# Reading a minibinder interface with human Stonin-2

The target, from human Stonin-2 (STON2): EEEITVDVRDEFSGIVSKGDNQILQHHVLTRIHILSFLSGLAECRLGLNDILVKGNEIVLRQDIMPTTTTKWIKLHECRFHGCVDEDVFHNSRVILFNPLDACRFELMRFRTVFAEKTLPFTLRTATSVNGAEVEVQSWLRMSTGFSANRDPLTQVPCENVMIRYPVPSEWVKNFRRESVLGEKSLKAKVNRGASFGSTSVSGSEPVMRVTLGTAKYEHAFNSIVWRINRLPDKNSASGHPHCFFCHLELGSDREVPSRFANHVNVEFSMPTTSASKASVRSISVEDKTDVRKWVNYSAHYSYQVALGSIW

The starting minibinder, 81 residues long: KTKTVKLKVEGMDGPSKEAFRDAMKILEALSKLPGVESVRVFIEDGTVYVIYDPSKTSPEEIIKAIEEAGFKAELVSVEEK

Folding the sequences together gives this model.
């Protein structure tokens, strides 16, 4: 059977403000991959929701592939695989190409902007130092359009949410082996958590608590990592926070650095949607009328919540 | 306030290099016509939708522009927006 699959993946990166997570700066990089199984010399044409064709569109077929969005996007710094005729793109904004058969490849990439005003949730973080005691607290709240009160059939989840709290290098010298700090330490989080104090003799083990997901120190990131499989959860009403708490007692005040982490890293994926609302409006294969056409969308978000100076 | 005219262009009946090139010529010709705000050309069947300002142009002028570009077009319908 003859078919072509188009994968559209957005990668959002940026920095957001401390309390209300307003987007301070951001970038979206969109990559489009093709996998095709077509006989003969198969010349393909792809049409995106490029704002430059909004008033002058060549529609390659009448029935638009799965999403006929009304949003139009700006494409900046387009880069193409060698199989694309760039002159046709510059004259018409149609991507004309001859795909590599049975081989998934990146057709093109471009930069664009985030299509919404707000992210799916906000993360407020507070830190305090009192003598040798260090506390970190976070409150995660779903944005209005992403709460558990929405119809789950129309709501795209945030998956594999990872919130990383960088740990100062001065504290790492007292970390036990990563296996001791792993899943077993979560069983004792009410009484004791993973130890990352100054010494085993003078410090107490940190206490880490979460109301959703898990939290543990992960050496691969040099961070305490709060992981949540899926948001919203059944308890993720718009105003209801999910909480993270960490308390650490160091051996002495001298071990508290004069400055430590001024940001928190947030990372997650959203299937079946795009961050920019980049979409395929049409696709055709030269002189073929019975080609199965598939379009998939996904988005990955990776950004920092700026905390400013913590001290 | 604008209107939308639906036209049918003869000879455009599938996704070919010729149909694509013809669609580009039609877009170019209509971009020069004052009052035309939006053009969509469907190359699979030759359907053309034009959003226009009726104080500046008309379906007759739109068809004439297409014909001057070398194509035959028939009026199908006109709708207000």
């Amino acid at each position: 059977e003859e078919e072509i699959t188009v994968d559209v993946r957005d990668e959002f990166s940026g920095i957001v403000s401390k309390g209300d997570n307003q987007i301070l700066q951001h970038h979206v990089l969109t990559r489009i991959h093709i996998l095709s199984f077509l006989s003969g010399l198969a010349e393909c044409r792809l049409g995106l929701n490029d704002i430059l064709v909004k008033g002058n569109e060549i529609v390659l077929r009448q029935d638009i592939m799965p999403t006929t969005t009304t949003k139009w996007i700006k494409l900046h710094e387009c880069r193409f695989h060698g199989c694309v005729d760039e002159d046709v793109f510059h004259n018409s904004r149609v991507i004309l190409f001859n795909p590599l058969d049975a081989c998934r490849f990146e057709l093109m990439r471009f930069r664009t902007v985030f299509a919404e005003k707000t992210l799916p949730f906000t993360l407020r973080t507070a830190t305090s130092v009192n003598g040798a005691e260090v506390e970190v607290q976070s409150w995660l709240r779903m944005s209005t359009g992403f709460s558990a009160n929405r119809d789950p059939l129309t709501q795209v989840p945030c998956e594999n949410v990872m919130i990383r709290y960088p740990v100062p290098s001065e504290w790492v010298k007292n970390f036990r082996r990563e296996s001791v700090l792993g899943e077993k330490s979560l069983k004792a989080k009410v009484n004791r958590g993973a130890s990352f104090g100054s010494t085993s003799v003078s410090g107490s083990e940190p206490v880490m608590r979460v109301t959703l997901g898990t939290a543990k120190y992960e050496h691969a990131f040099n961070s305490i990592v709060w992981r949540i499989n899926r948001l919203p959860d059944k308890n993720s009403a718009s105003g209801h926070p999910h909480c993270f708490f960490c308390h650490l007692e160091l051996g002495s005040d001298r071990e508290v650095p004069s400055r430590f982490a001024n940001h928190v890293n947030v990372e997650f994926s959203m299937p079946t949607t795009s961050a920019s609302k980049a979409s395929v409006r049409s696709i055709s294969v030269e002189d073929k009328t019975d080609v199965r056409k598939w379009v998939n969308y996904s988005a990955h978000y990776s950004y920092q919540v700026a905390l400013g100076s913590i001290w | 306030k604008t209107k939308t005219v639906k036209l049918k262009v003869e000879g455009m009946d599938g996704p070919s290099k010729e149909a694509f090139r013809d669609a580009m010529k039609i877009l170019e010709a209509l971009s020069k016509l004052p009052g035309v705000e939006s053009v969509r050309v469907f190359i699979e069947d030759g359907t053309v939708y034009v959003i226009y300002d009726p104080s500046k142009t008309s379906p007759e002028e739109i068809i004439k522009a297409i014909e001057e570009a070398g194509f035959k077009a028939e009026l199908v319908s006109v709708e207000e927006k």

The site centers on a target strand, N56 to V59, which pairs backbone to backbone with the binder's second strand. The binder's first helix covers target I58 and reaches R45, V94 and the acidic E43 and E286, while a binder loop meets target L60 and R61. All structures and binding effects here are computed, not measured.

Each mutant is built from the best design so far, the working design, and compared with it. Mutations are always in the binder.

## 1. M24F

Does M24F, in the first helix, help or hurt?

Prediction: It hurts badly.

Methionine rests against target I58 and S92. With phenylalanine, the binder cannot be placed reliably, so no new contacts can be trusted. The rigid ring may fit poorly among its present neighbors. M24 stays.

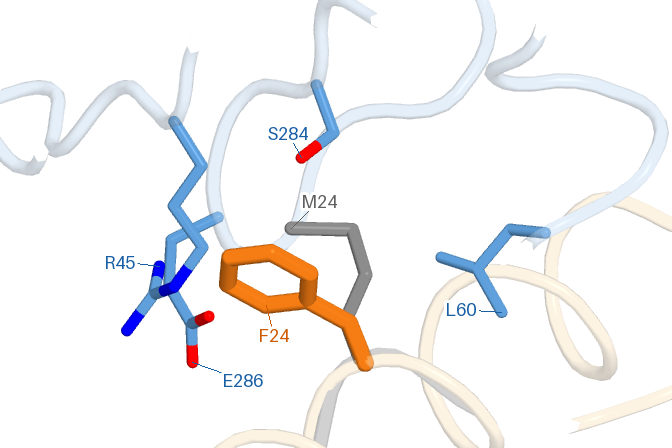
M24F, with the old binder overlaid on the new pose, the old side chain gray, the new one orange, and target R45, L60, S284 and E286 blue. Here and below, any dashes link polar atoms that lie close in one sampled model; the discussion ignores those that don't recur across predictions.

## 2. M24L and S38T

How does a mutant with M24L and S38T bind compared with the working design?

Prediction: Probably more weakly.

Leucine keeps methionine's contact with target I58 but loses S92, while position 38, on the second strand, lies against target G55 either way. Leucine's branched shape may fit less well, though the mutations are not tested separately. Neither is kept.

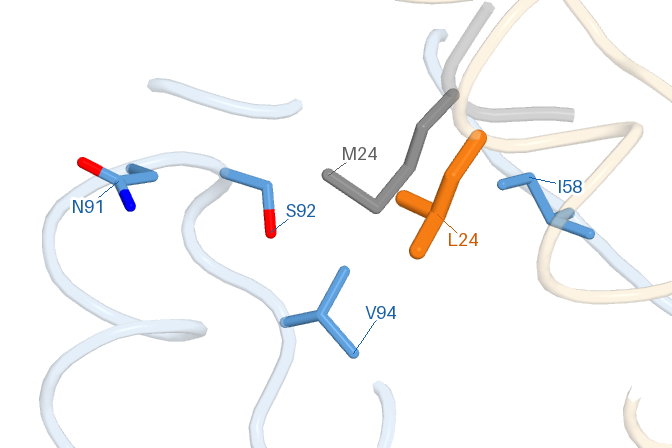
M24L beside target I58, N91, S92 and V94.

## 3. F20Y, M24R and L27M

If F20Y, M24R and L27M go into the first helix, is the complex more or less stable?

Prediction: Far more stable.

Y20 still covers target R45 and I58, giving up V94 but gaining a hydrogen bond to S284. Flexible M27 adds target E57 to leucine's contacts with N56 and I58. R24 only grazes target I58, N91 and S92. That suggests positions 20 and 27 supply the gain, but all three mutations enter the working design together.

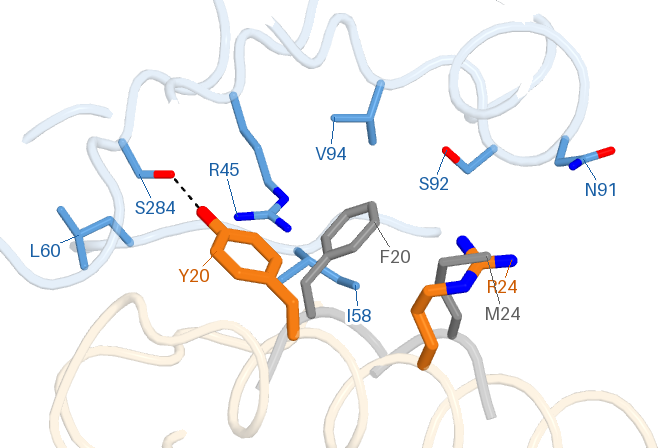
F20Y and M24R with target R45, I58, L60, N91, S92, V94 and S284.

## 4. K17H, M27L, E44Y and T47L

Do K17H, M27L, E44Y and T47L help or hurt?

Prediction: They hurt.

In the helix, H17 loses most of lysine's contact with target E286, and L27 lets go of target E57. In the loop, Y44 still meets target L60 but cannot replace glutamate's salt bridge to R61, which L47 merely brushes. These losses plausibly outweigh a new hydrogen bond from binder S16 to target E286. The working design stands.

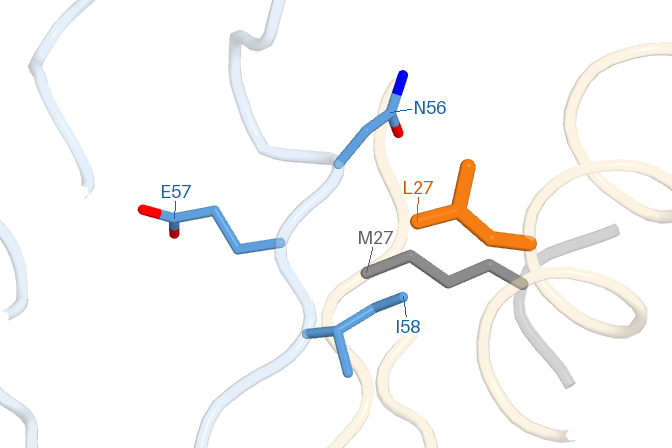
M27L beside target N56, E57 and I58.

## 5. R24T, M27N, F42W and I43W

How does binding change with R24T, M27N, F42W and I43W?

Prediction: It becomes far weaker.

In the working design, M27 lies along the target strand, F42 covers target V59 and R61, and I43 bonds to the backbone of V59. The mutant has no dependable bound arrangement. Short polar residues may uncover target I58, or the tryptophans may crowd the strand pairing. All four mutations are dropped.

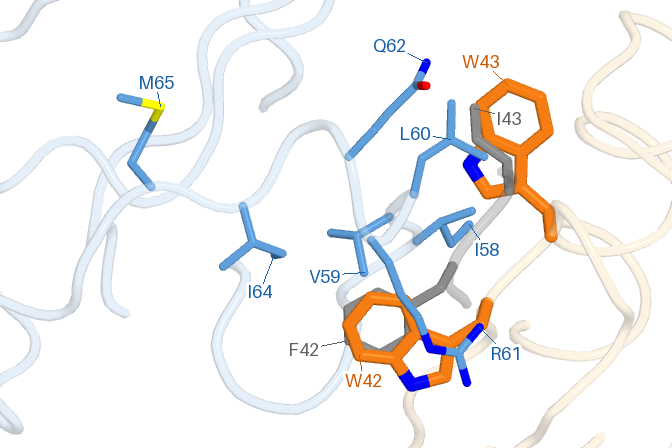
F42W and I43W with target I58 through Q62, I64 and M65.

## 6. K6E, S16T, Y20W, R24M and E37K

Would K6E, S16T, Y20W, R24M and E37K make the complex more or less stable?

Prediction: Slightly more stable.

W20 stays on target R45 and I58 but loses the hydrogen bond to S284. M24 settles against I58, which arginine only skims, and binder T47 gains a hydrogen bond to target R61. Positions 6, 16 and 37 have little or no contact before or after. Better nonpolar cover of I58 may explain the gain. All five carry forward.

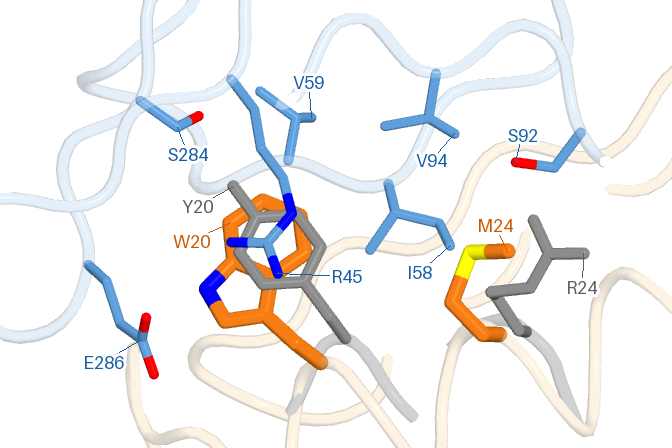
Y20W and R24M with target R45, I58, V59, S92, V94, S284 and E286.

## 7. P15H and S38Y

Do P15H and S38Y help or hurt?

Prediction: They hurt greatly.

Loop residue P15 nestles against target L60, D287 and T289. Histidine loses T289 and the backbone pairing with D287, yet forms hydrogen bonds to target D63, V285 and D287. Y38 adds one to target E57. Meanwhile binder K17, M24 and M27 lose packing, although K17 gains a salt bridge. The helix may sit less well, but these mixed changes do not explain so large a drop. Neither mutation stays.

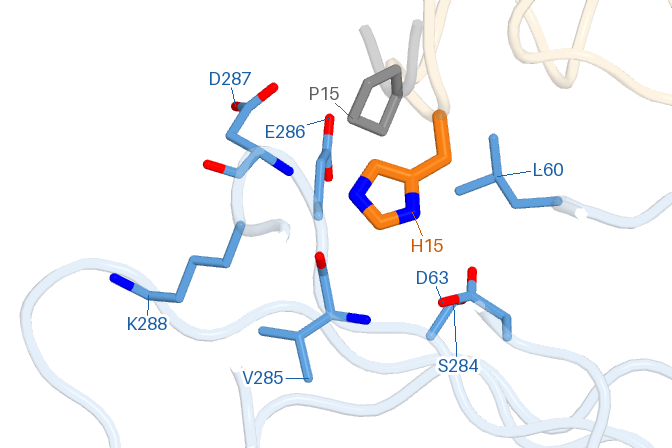
P15H with target L60, D63 and S284 through K288.

## 8. M24R and K25E

How does a mutant with M24R and K25E bind relative to the working design?

Prediction: About as tightly.

Arginine has less contact with target I58 than methionine does, and binder V41 also slips off I58. Helix position 25 makes no lasting contact with either charge. Methionine's packing therefore seems to contribute little here. The working design is unchanged.

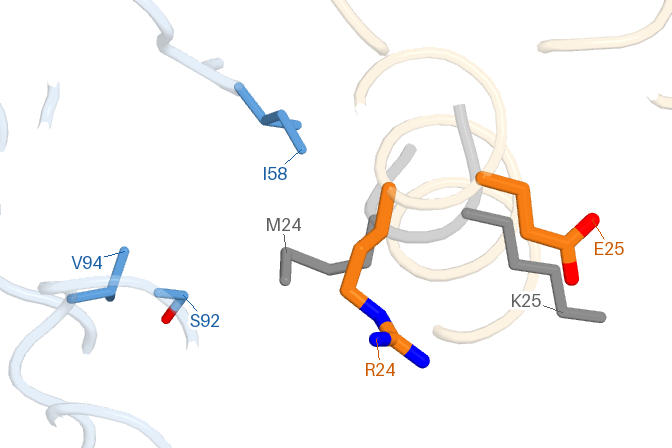
M24R and K25E with target I58, S92 and V94.

## 9. P15Y, K17R and S31Q

With P15Y, K17R and S31Q, is the complex more or less stable?

Prediction: About equally stable.

Where lysine simply leans on target E286, arginine's broad charged group bridges both E43 and E286. Y15 keeps target L60 but loses proline's contacts with D287 and T289, and Q31 just reaches target N56. A gain at 17 may cancel a loss at 15. This mutant is set aside.

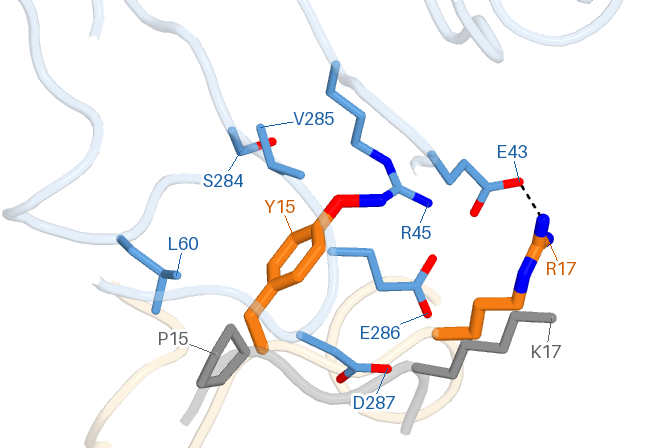
P15Y and K17R with target E43, R45, L60 and S284 through D287.

## 10. K1E, K17R, M24Y, S31Q and I51K

Do K1E, K17R, M24Y, S31Q and I51K help or hurt?

Prediction: They help slightly.

R17 again pairs with target E43 and E286, now with binder P15 intact. Y24 retains target I58, extends to V94 and forms a hydrogen bond with R45. A ring can thus fit at 24, and either the hydroxyl or the changed neighbors may distinguish this from M24F. Q31 brushes target N56, while positions 1 and 51 stay off the interface. R17 and Y24 are the likeliest contributors, and all five mutations join the working design.

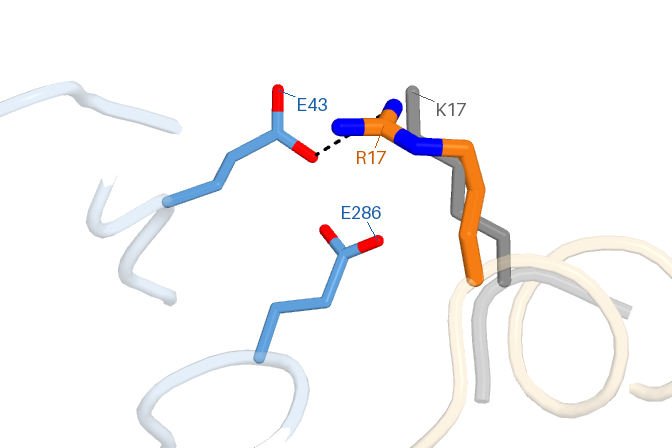
K17R with target E43 and E286.

## 11. V41I

How does the V41I mutant compare with the working design in binding?

Prediction: It binds about the same.

Both residues touch target I58 and pair with the backbone of E57 and V59, as suits two strand-favoring side chains. Binder Y24 loses its hydrogen bond to target R45, suggesting that bond is not essential. V41 remains.

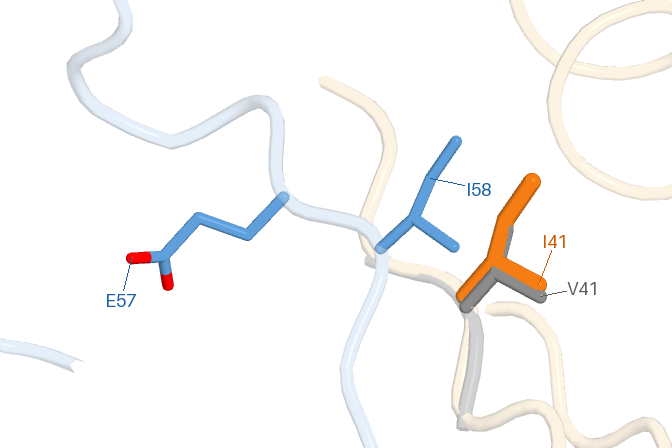
V41I beside target E57 and I58.

## 12. W20Q and D45E

If W20Q and D45E go in, does the complex gain or lose stability?

Prediction: It loses stability.

Tryptophan spreads across target R45, I58, S284 and E286, whereas glutamine hardly reaches R45. Binder P15 also loses its hold. Either acid at binder loop position 45 forms a salt bridge with target R61, so the missing ring is the likelier cause. Neither mutation is kept.

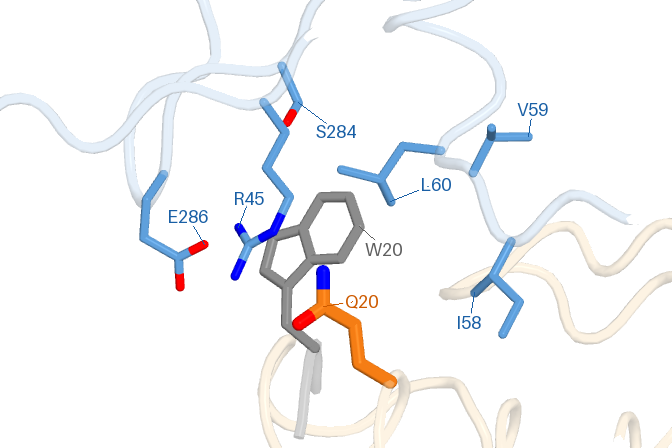
W20Q with target R45, I58, V59, L60, S284 and E286.

## 13. E1K and K51I

Do the reversions E1K and K51I help or hurt?

Prediction: Neither.

Position 1, at the chain's start, and position 51, in the third strand, form no lasting target contacts in either version. Their earlier mutations therefore appear to be passengers. The working design retains E1 and K51.

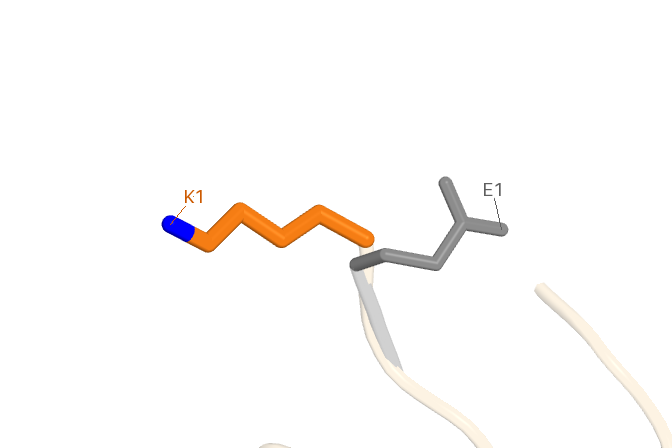
E1K, with no target residue near enough to draw.

## 14. E1K, Y24M and K51F

How does binding respond to E1K, Y24M and K51F?

Prediction: It weakens slightly.

M24 keeps target I58 but gives up tyrosine's contact with V94 and its hydrogen bond to R45. Positions 1 and 51 again stay clear of the target, which points to a modest advantage for tyrosine. The working design stands.

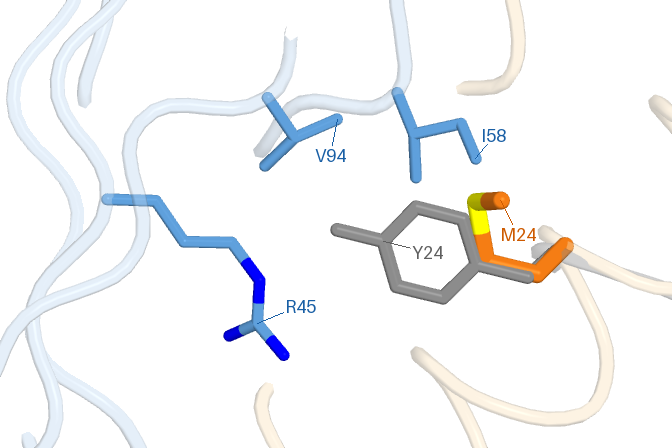
Y24M with target R45, I58 and V94.

## What Stonin-2 wants from a binder

The best design is mutant 10, which is predicted to bind far better than the start.

Its sequence: ETKTVELKVEGMDGPTREAWRDAYKIMEALQKLPGVKSVRVFIEDGTVYVKYDPSKTSPEEIIKAIEEAGFKAELVSVEEK

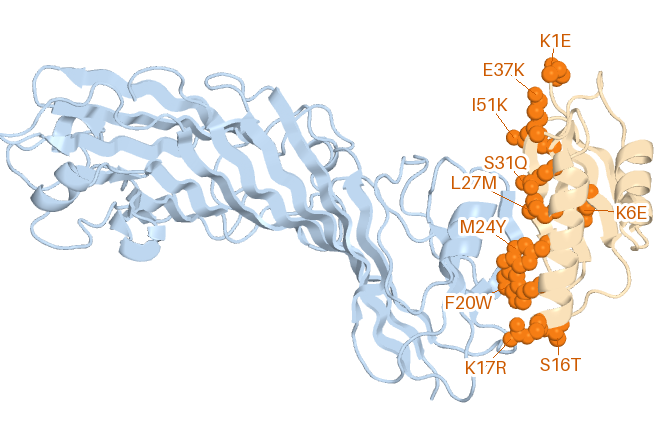
The final complex, with the target pale blue, the binder pale orange and side chains that differ from the start as orange spheres.

The predictions favor a binder whose V39, V41 and I43 pair with the backbone of target E57 and V59, with valine or isoleucine serving equally at 41. Over target I58, they favor a helix bearing a large aromatic at 20, tyrosine by a small margin at 24, and methionine at 27. At the edges, the favored design matches charges: binder R17 meets target E43 and E286, and binder E44 and D45 meet target R61. It also keeps P15 against the target loop around D287.

Most of these preferences are inferred from grouped mutations. With that caution, the predictions argue against glutamine at 20, phenylalanine at 24 in the starting helix, removing the acid at 44, pairing H15 with Y38, and combining short polar residues at 24 and 27 with tryptophans at 42 and 43.